Side-chain and backbone contacts between a minibinder and receptor-type tyrosine-protein phosphatase S

The binder covers a patch of strands and adjoining loops on a fibronectin type-III domain of human receptor-type tyrosine-protein phosphatase S. On this surface, methionine, isoleucine, leucine and phenylalanine side chains lie among positively charged lysines.

Target sequence: SPKNFKVKMIMKTSVLLSWEFPDNYNSPTPYKIQYNGLTLDVDGRTTKKLITHLKPHTFYNFVLTNRGSSLGGLQQTVTAWTAFN

The starting minibinder, with 68 residues and three helices: MSIAEQIEEQLPILGEDDDPVLRSSRRSLRRRLRRVRARPPRSRREFRAAKAELGRLFRAELQALLAQ

Structure prediction before any mutation:
């Protein structure tokens, strides 16, 4: 599973999220990011994702997990308030 | 929301990361915060100019982070 899931940058309608590869990551597996009832597929060979089309000054909870798991696998959560307009 | 408050909102997030781009951004934002506190915008025109400049800074930092 990925490590060190965190918020890199917050803007008005987008948030840049980042993470690190797991130790011994020889066979990358796909991830997903879930927020606000949505699910976004993420390639397991990446370490960052820009989430766009968010509402300004709104609280979001982002969950990063292995794809295909229903949140029963290892997961990490970060939160953010998007900026004011 | 004041220019100072917008900068203050971003600094804790950037301050938690060792990325060289974010380190440079923190330094620049702290410098800007000092200047804005010393002389806040005094007109709607000055406020809009300061906000536009801050927007350009954030967009440039975003592009640098995405290019990594």
């Amino acid at each position: 599973s990925p490590k060190n899931f965190k918020v890199k940058m917050i803007m008005k309608t987008s948030v840049l999220l980042s993470w690190e590869f797991p130790d011994n990551y020889n066979s990358p597996t796909p991830y997903k990011i879930q927020y606000n009832g949505l699910t976004l597929d993420v390639d397991g060979r990446t370490t960052k994702k820009l989430i766009t089309h968010l509402k300004p000054h709104t609280f979001y909870n982002f969950v990063l997990t292995n794809r295909g798991s229903s949140l029963g696998g290892l997961q990490q959560t970060v939160t953010a308030w998007t900026a004011f307009n | 929301m004041s220019i100072a408050e917008q900068i203050e909102e971003q600094l804790p997030i950037l301050g938690e990361d060792d990325d060289p781009v974010l380190r440079s951004s923190r330094r620049s934002l702290r410098r800007r915060l000092r200047r804005v506190r010393a002389r806040p915008p005094r007109s709607r025109r000055e406020f809009r100019a300061a906000k536009a400049e801050l927007g350009r800074l954030f967009r440039a930092e975003l592009q640098a982070l995405l290019a990594q």

All structures and changes in binding are computed by a model that scores predicted interfaces; none is measured.

At the start, the binder's first helix meets target Ile10, and the following loop pairs Asp17 with target Lys6 and Lys8, and Asp19 with the latter. Its third helix covers target Met9, Met11, Leu16 and Leu50. Each trial edits the best design so far and is compared with it. Residues belong to the binder unless assigned to the target.

1. Pro12 to Arg and Ile13 to Gly, both in the first helix, greatly improve the modelled interface. Ile13 rests against target Ile10, whereas Gly13 forms a backbone-to-backbone hydrogen bond with it. Gly15 gains a similar bond to target Lys8, and Glu9 now touches target Ala83 and bonds to the backbone of target Phe84. Contacts of Met1 and Gln10 are lost, as is the salt bridge to target Lys6. Glycine probably lets the two main chains approach. Position 12 makes no steady contact either way, but removing proline may free the backbone, so neither edit earns sole credit. Both are carried forward.

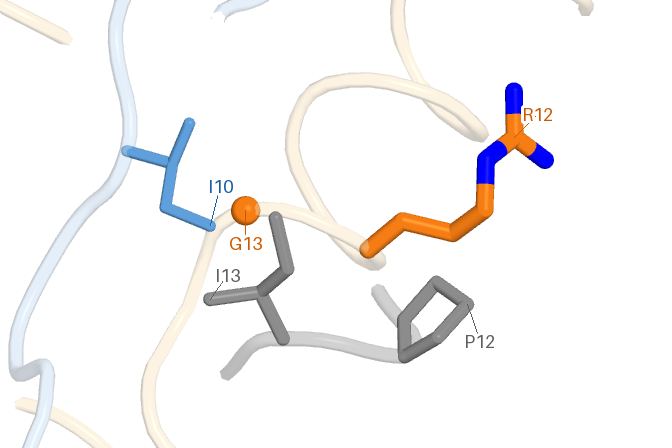
Pro12 to Arg and Ile13 to Gly with target Ile10, the old binder overlaid on the new pose; old side chains are gray, new ones orange and target residues blue. Throughout, dashed lines are the polar contacts of just the one model drawn; the description keeps to bonds found in a majority of the models.

2. Glu9 to Asp in the first helix and Gln68 to Met at the C-terminus are predicted to be severely damaging. The variant cannot be placed reliably on the target. Gln68 bonds to target Lys48 through its backbone, which methionine also has, so a plausible but untested cause is that the shorter aspartate cannot reach target Phe84.

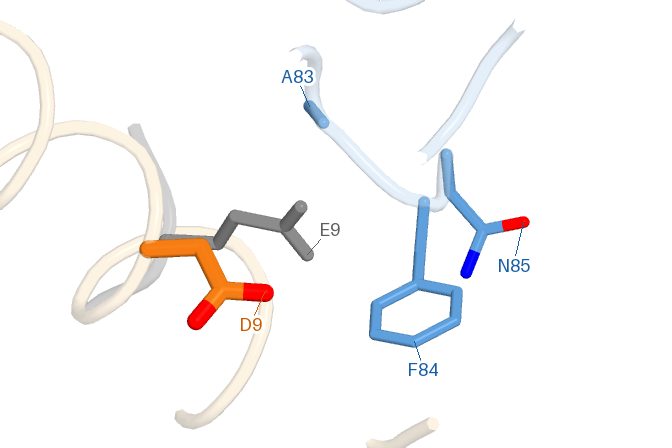
Glu9 to Asp on the earlier pose, with target Ala83, Phe84 and Asn85.

3. With Gly13 to Ile and, in the following loop, Gly15 to Asp, the modelled interface deteriorates sharply. Ile13 lies against target Val7, Lys8 and Ile10, while Asp15 finds no steady partner. Both glycine backbone bonds and the Glu9 contacts disappear, suggesting that added packing is a poor exchange for main-chain pairing.

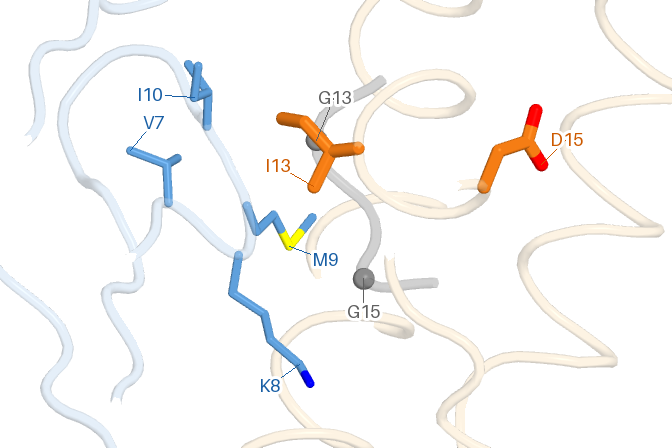
Gly13 to Ile and Gly15 to Asp, with target Val7 through Ile10.

4. Gly13 to Tyr with Gly15 to Glu is inferior by the score. Tyrosine contacts target Val7, Ile10 and Ala80, and Glu15 has no lasting contact. Met1 and Gln10 return to the target, but the glycine backbone bonds and Glu9 contacts are again lost.

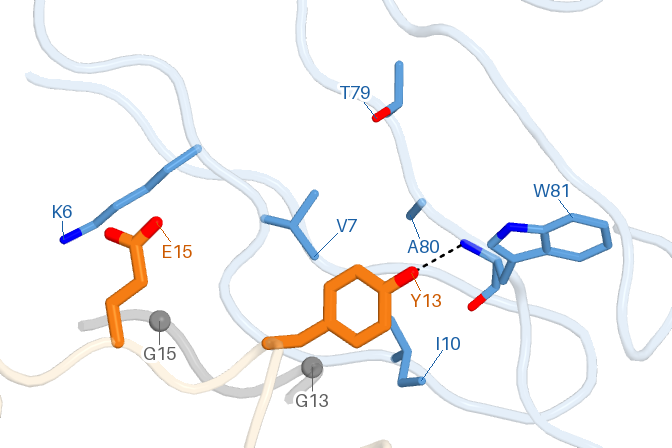
Gly13 to Tyr and Gly15 to Glu, with target Val7, Ile10 and Ala80.

5. Glu9 to Leu and, in the third helix, Leu65 to Gln are expected to hurt greatly. No dependable complex emerges. Leucine's side chain cannot hydrogen-bond to target Phe84, and glutamine brings a polar amide to the nonpolar target Met9 and Leu16, so either edit could be responsible.

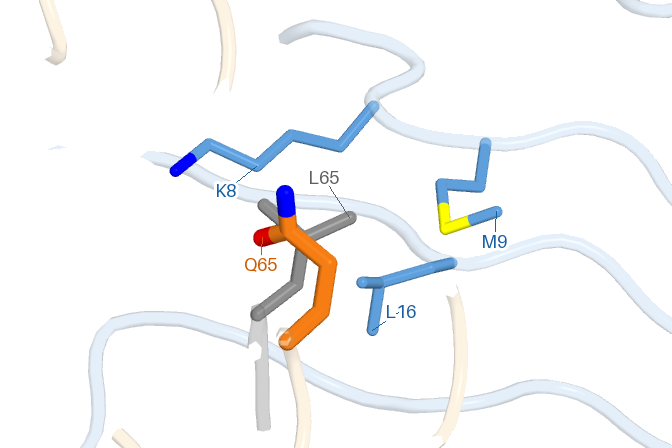
Leu65 to Gln, with target Lys8, Met9 and Leu16.

6. Changing Glu9 to Arg and the loop residue Asp19 to Leu gives a far inferior design by the score. Its placement is uncertain. Leucine cannot keep the salt bridge to target Lys8, and arginine reverses the charge of the side chain that bonds to target Phe84; both may matter.

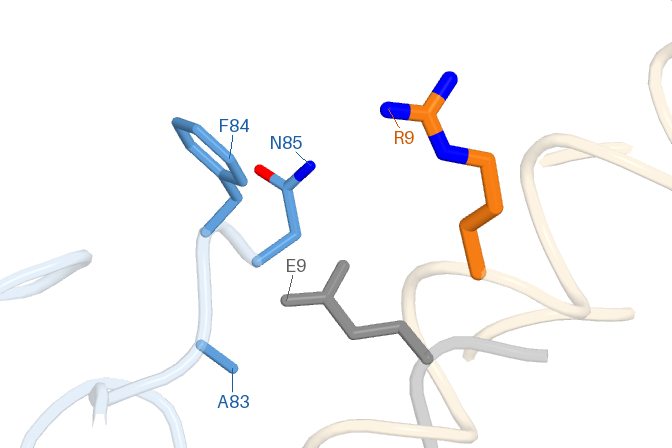
Glu9 to Arg on the earlier pose, with target Ala83, Phe84 and Asn85.

7. Asp17 to Asn in the loop, together with Gln68 to Arg, is predicted to be highly damaging. The model settles on no clear arrangement. Asparagine keeps aspartate's shape without the charge that pairs with target Lys8, while arginine adds positive charge near target Lys48. Both probably suit this lysine-rich surface poorly.

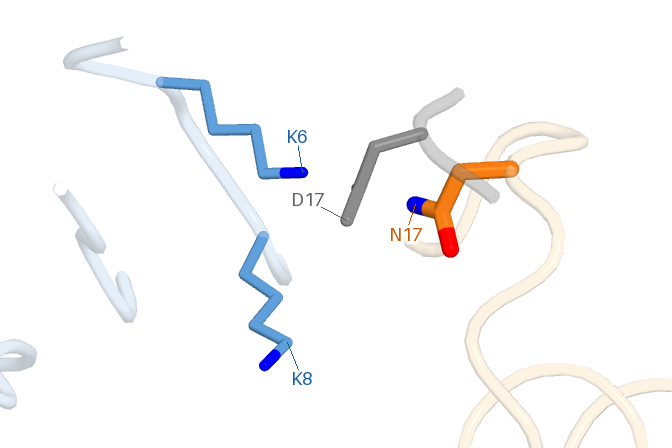
Asp17 to Asn, with target Lys6 and Lys8.

8. Leu22 to Val in the second helix and Phe58 to Arg in the third are predicted to be tolerated, with little net change. Valine rests on target Lys8, which leucine only grazes. Arginine, like phenylalanine, lies against target Met9 and Met11, presumably using its aliphatic stem, so a ring appears dispensable here. Neither edit is kept.

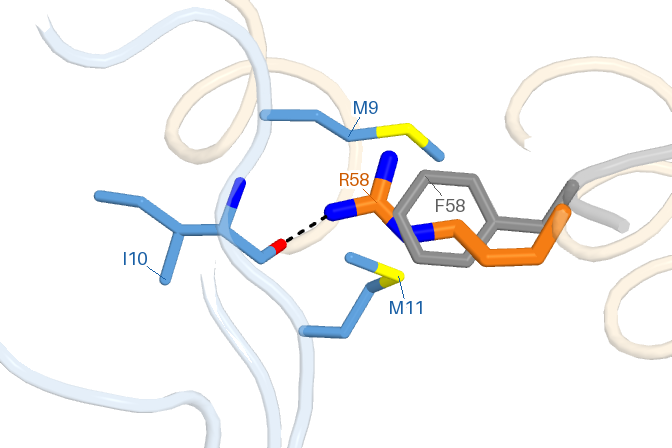
Phe58 to Arg, with target Met9, Ile10 and Met11.

9. With Phe58 to Glu and Leu62 to Val, both in the third helix, the modelled interface improves. Glu58 keeps contact with target Met11 but leaves target Met9, while Val62 retains leucine's partners, target Met9, Met11 and Leu50. Elsewhere, Met1 regains target Phe84, Asp17 recovers its salt bridge to target Lys6, and Asp19 settles against target Lys8. Smaller side chains may seat the helix better, and the added acid may complement the target's lysines, though the two edits cannot be separated. Both join the best design so far.

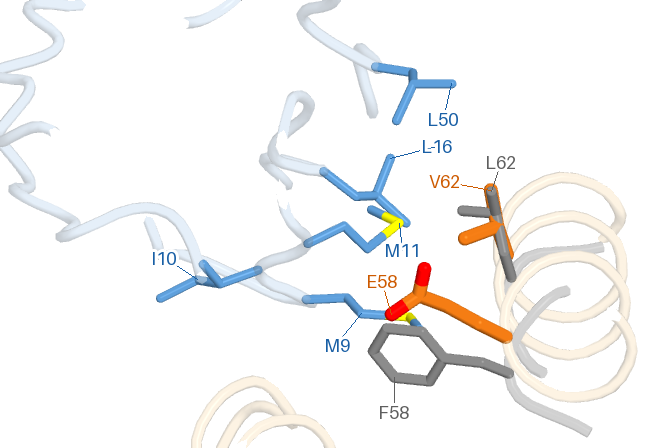
Phe58 to Glu and Leu62 to Val, with target Met9, Met11, Leu16 and Leu50.

10. Glu9 to Thr and Asp17 to Trp are expected to hurt substantially. Threonine merely brushes target Ala83 and loses the bond to target Phe84. Tryptophan lies on target Lys6 and Val7 but forfeits the salt bridges to target Lys6 and Lys8. Its bulk apparently cannot offset these polar losses.

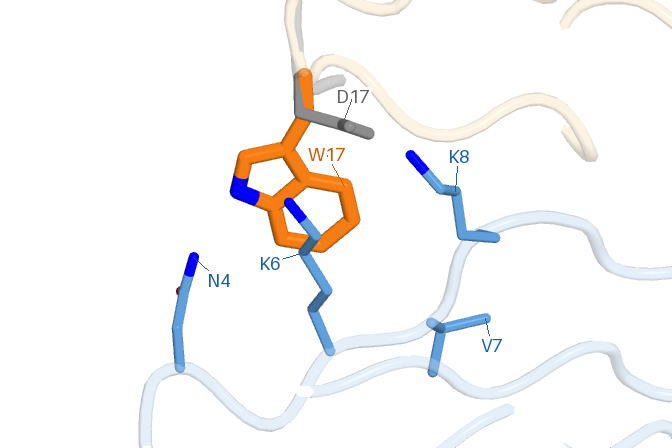
Asp17 to Trp, with target Asn4, Lys6, Val7 and Lys8.

11. Met1 to Leu at the N-terminus, paired with Leu22 to Phe, is far inferior by the score. The original residues touch target Phe84 and Lys8, respectively, and the variant has no trustworthy placement. Both replacements remain hydrophobic, and the contacts do not explain so large an effect.

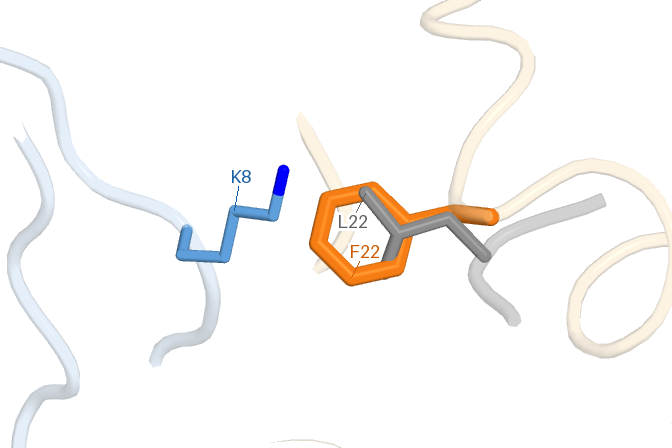
Leu22 to Phe on the earlier pose, with target Lys8.

12. After the edits Gly15 to Gln and Gln68 to Tyr, the modelled interface deteriorates greatly. Both positions keep their backbone bonds, and Gln15 adds packing against target Val7 and Lys8. However, Asp17 no longer nestles against target Lys6 and Lys8, and Met1 leaves target Phe84. A side chain at position 15 may displace the acidic loop.

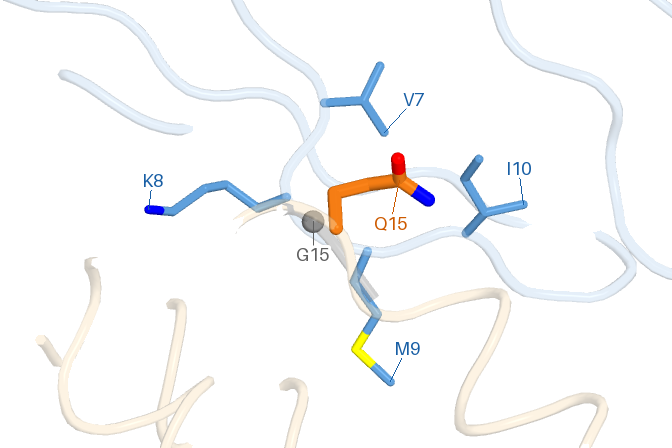
Gly15 to Gln, with target Val7 through Ile10.

13. Gly13 to Phe and Leu65 to Glu are predicted to be very damaging. The complex is too uncertain to yield contacts. A ring may obstruct the close approach to target Ile10, and a carboxylate seems a poor substitute for leucine against target Met9 and Leu16, despite the nearby lysines.

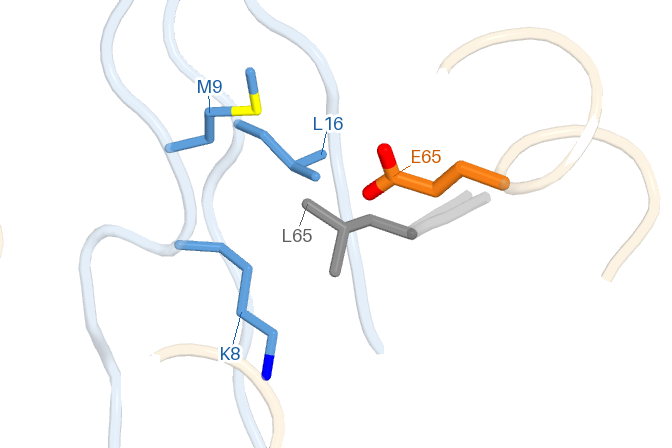
Leu65 to Glu on the earlier pose, with target Lys8, Met9 and Leu16.

14. Met1 to Gln and, in the loop between the glycines, Leu14 to Ile are expected to hurt. Glutamine only skims target Phe84 and Asn85. Isoleucine preserves the contact with target Met9, but neighbouring Gly15 loses its bond to target Lys8, perhaps because branching close to the backbone reshapes the loop.

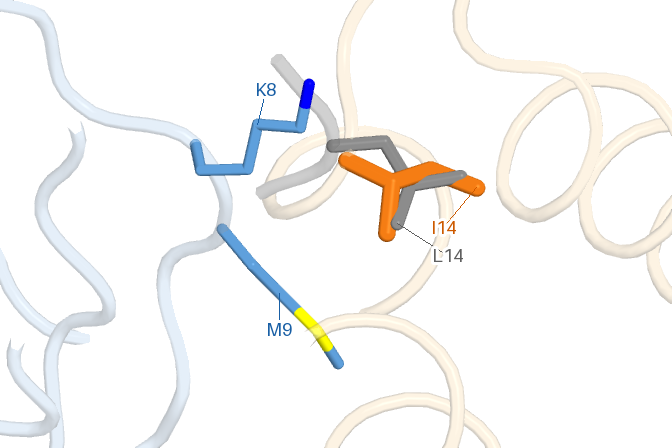
Leu14 to Ile, with target Lys8 and Met9.

15. Asp17 to Pro, with Glu61 to Pro in the third helix, makes the modelled interface deteriorate severely. No reliable docking is found. Proline cannot form the salt bridges to target Lys6 and Lys8, and it probably distorts the helix where Glu61 meets target Met9.

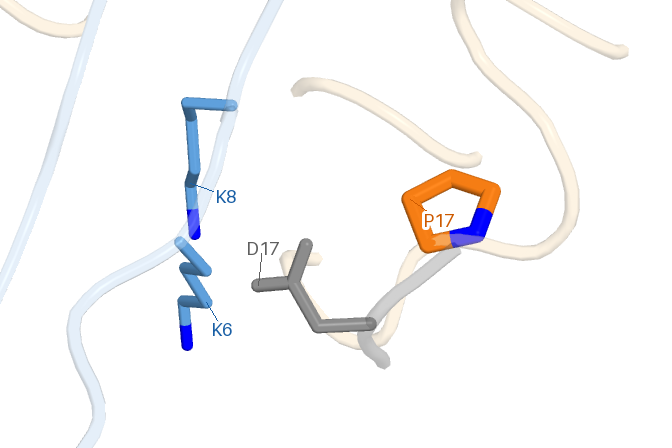
Asp17 to Pro on the earlier pose, with target Lys6 and Lys8.

16. The combination of Gly13 to Phe and, in the third helix, Lys51 to Leu is much inferior by the score. Leucine removes a like charge near target Lys12 but makes no steady contact. Phe13 touches target Ile10 and Ala83, while both glycine backbone bonds vanish, a loss that seems to outweigh any relief of repulsion.

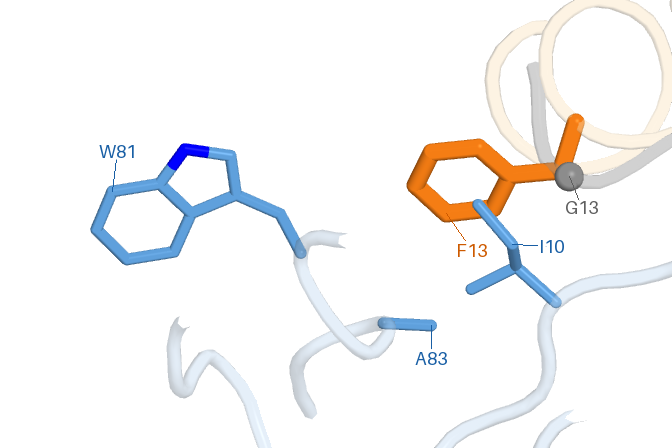
Gly13 to Phe, with target Ile10, Trp81 and Ala83.

17. Gly13 to Arg and Glu61 to Lys are expected to hurt badly. Arginine keeps the backbone bond to target Ile10, contacts target Ala83 and bonds to the backbone of target Trp81, while Lys61 still touches target Met9. Yet Met1 and Glu9 both lose their hold on the target. Arginine may crowd Glu9 out, and both edits add positive charge facing a basic surface.

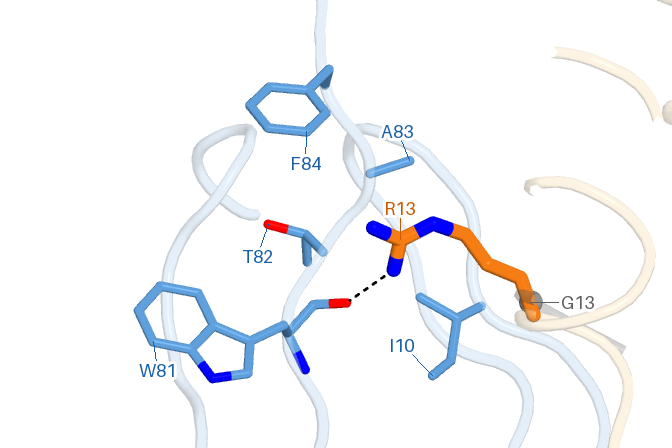
Gly13 to Arg, with target Ile10 and Trp81 through Phe84.

18. Leu65 to Phe and Leu66 to Gly, near the end of the third helix, are predicted to be strongly damaging. The binder's position becomes uncertain. Both leucines bond through their backbones to target Lys48, and Leu65 fits against target Lys8, Met9 and Leu16. Phenylalanine may be too bulky there, and glycine may fray the helix.

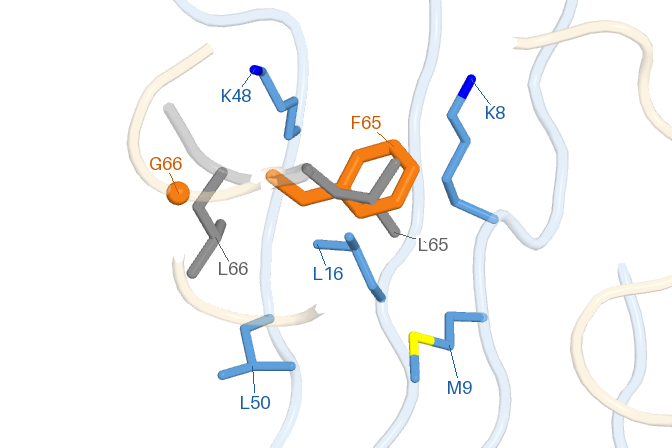
Leu65 to Phe and Leu66 to Gly on the earlier pose, with target Lys8, Met9, Leu16, Lys48 and Leu50.

19. With Gly13 to Trp and Gly15 to Glu, the modelled interface deteriorates steeply. There is no convincing complex to inspect, but side chains at these positions plausibly hinder the main chain's approach to target Ile10 and Lys8.

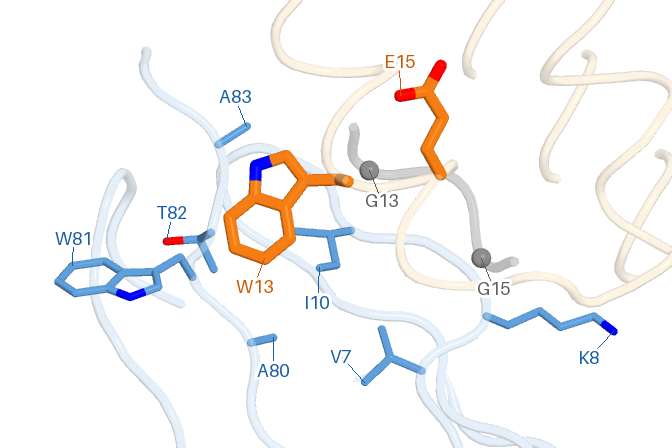
Gly13 to Trp and Gly15 to Glu on the earlier pose, with target Val7, Lys8, Ile10 and Ala80 through Ala83.

The best design overall is that of trial 9, which is far superior to the start by the score and has a confidently predicted interface. It carries Pro12 to Arg, Ile13 to Gly, Phe58 to Glu and Leu62 to Val.

Final sequence: MSIAEQIEEQLRGLGEDDDPVLRSSRRSLRRRLRRVRARPPRSRREFRAAKAELGRLERAEVQALLAQ

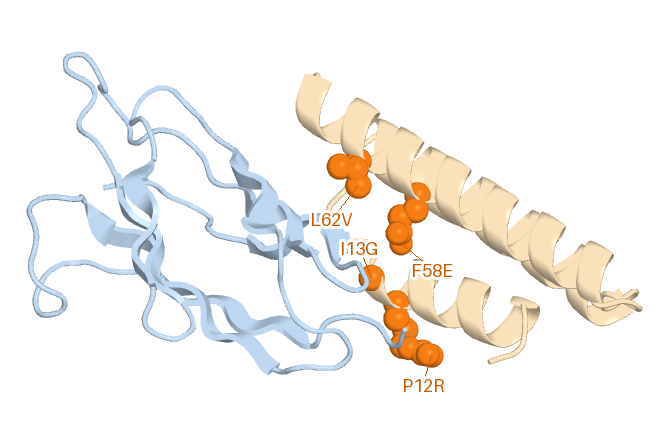
The final complex, with the target pale blue, the binder pale orange and side chains that differ from the start as orange spheres.

The predictions favor a binder that lays its main chain alongside target Lys8 and Ile10, using Gly13 and Gly15, with Leu14 between them on target Met9. Acidic side chains flank this segment: Glu9 reaches the backbone of target Phe84, Asp17 pairs with target Lys6 and Lys8, and Asp19 also pairs with the latter. Met1 adds a nonpolar contact with target Phe84. In the third helix, aliphatic Val62 and Leu65 cover target Met9, Met11, Leu16 and Leu50, position 58 need not be aromatic, and the C-terminal backbone meets target Lys48.

Because the edits come in pairs, each positional preference is an inference. With that caution, the predictions favor avoiding larger residues in place of the two glycines, even when they add contacts, along with replacement of Glu9 or the loop aspartates, polar or bulky residues at position 65, and helix breakers in the third helix.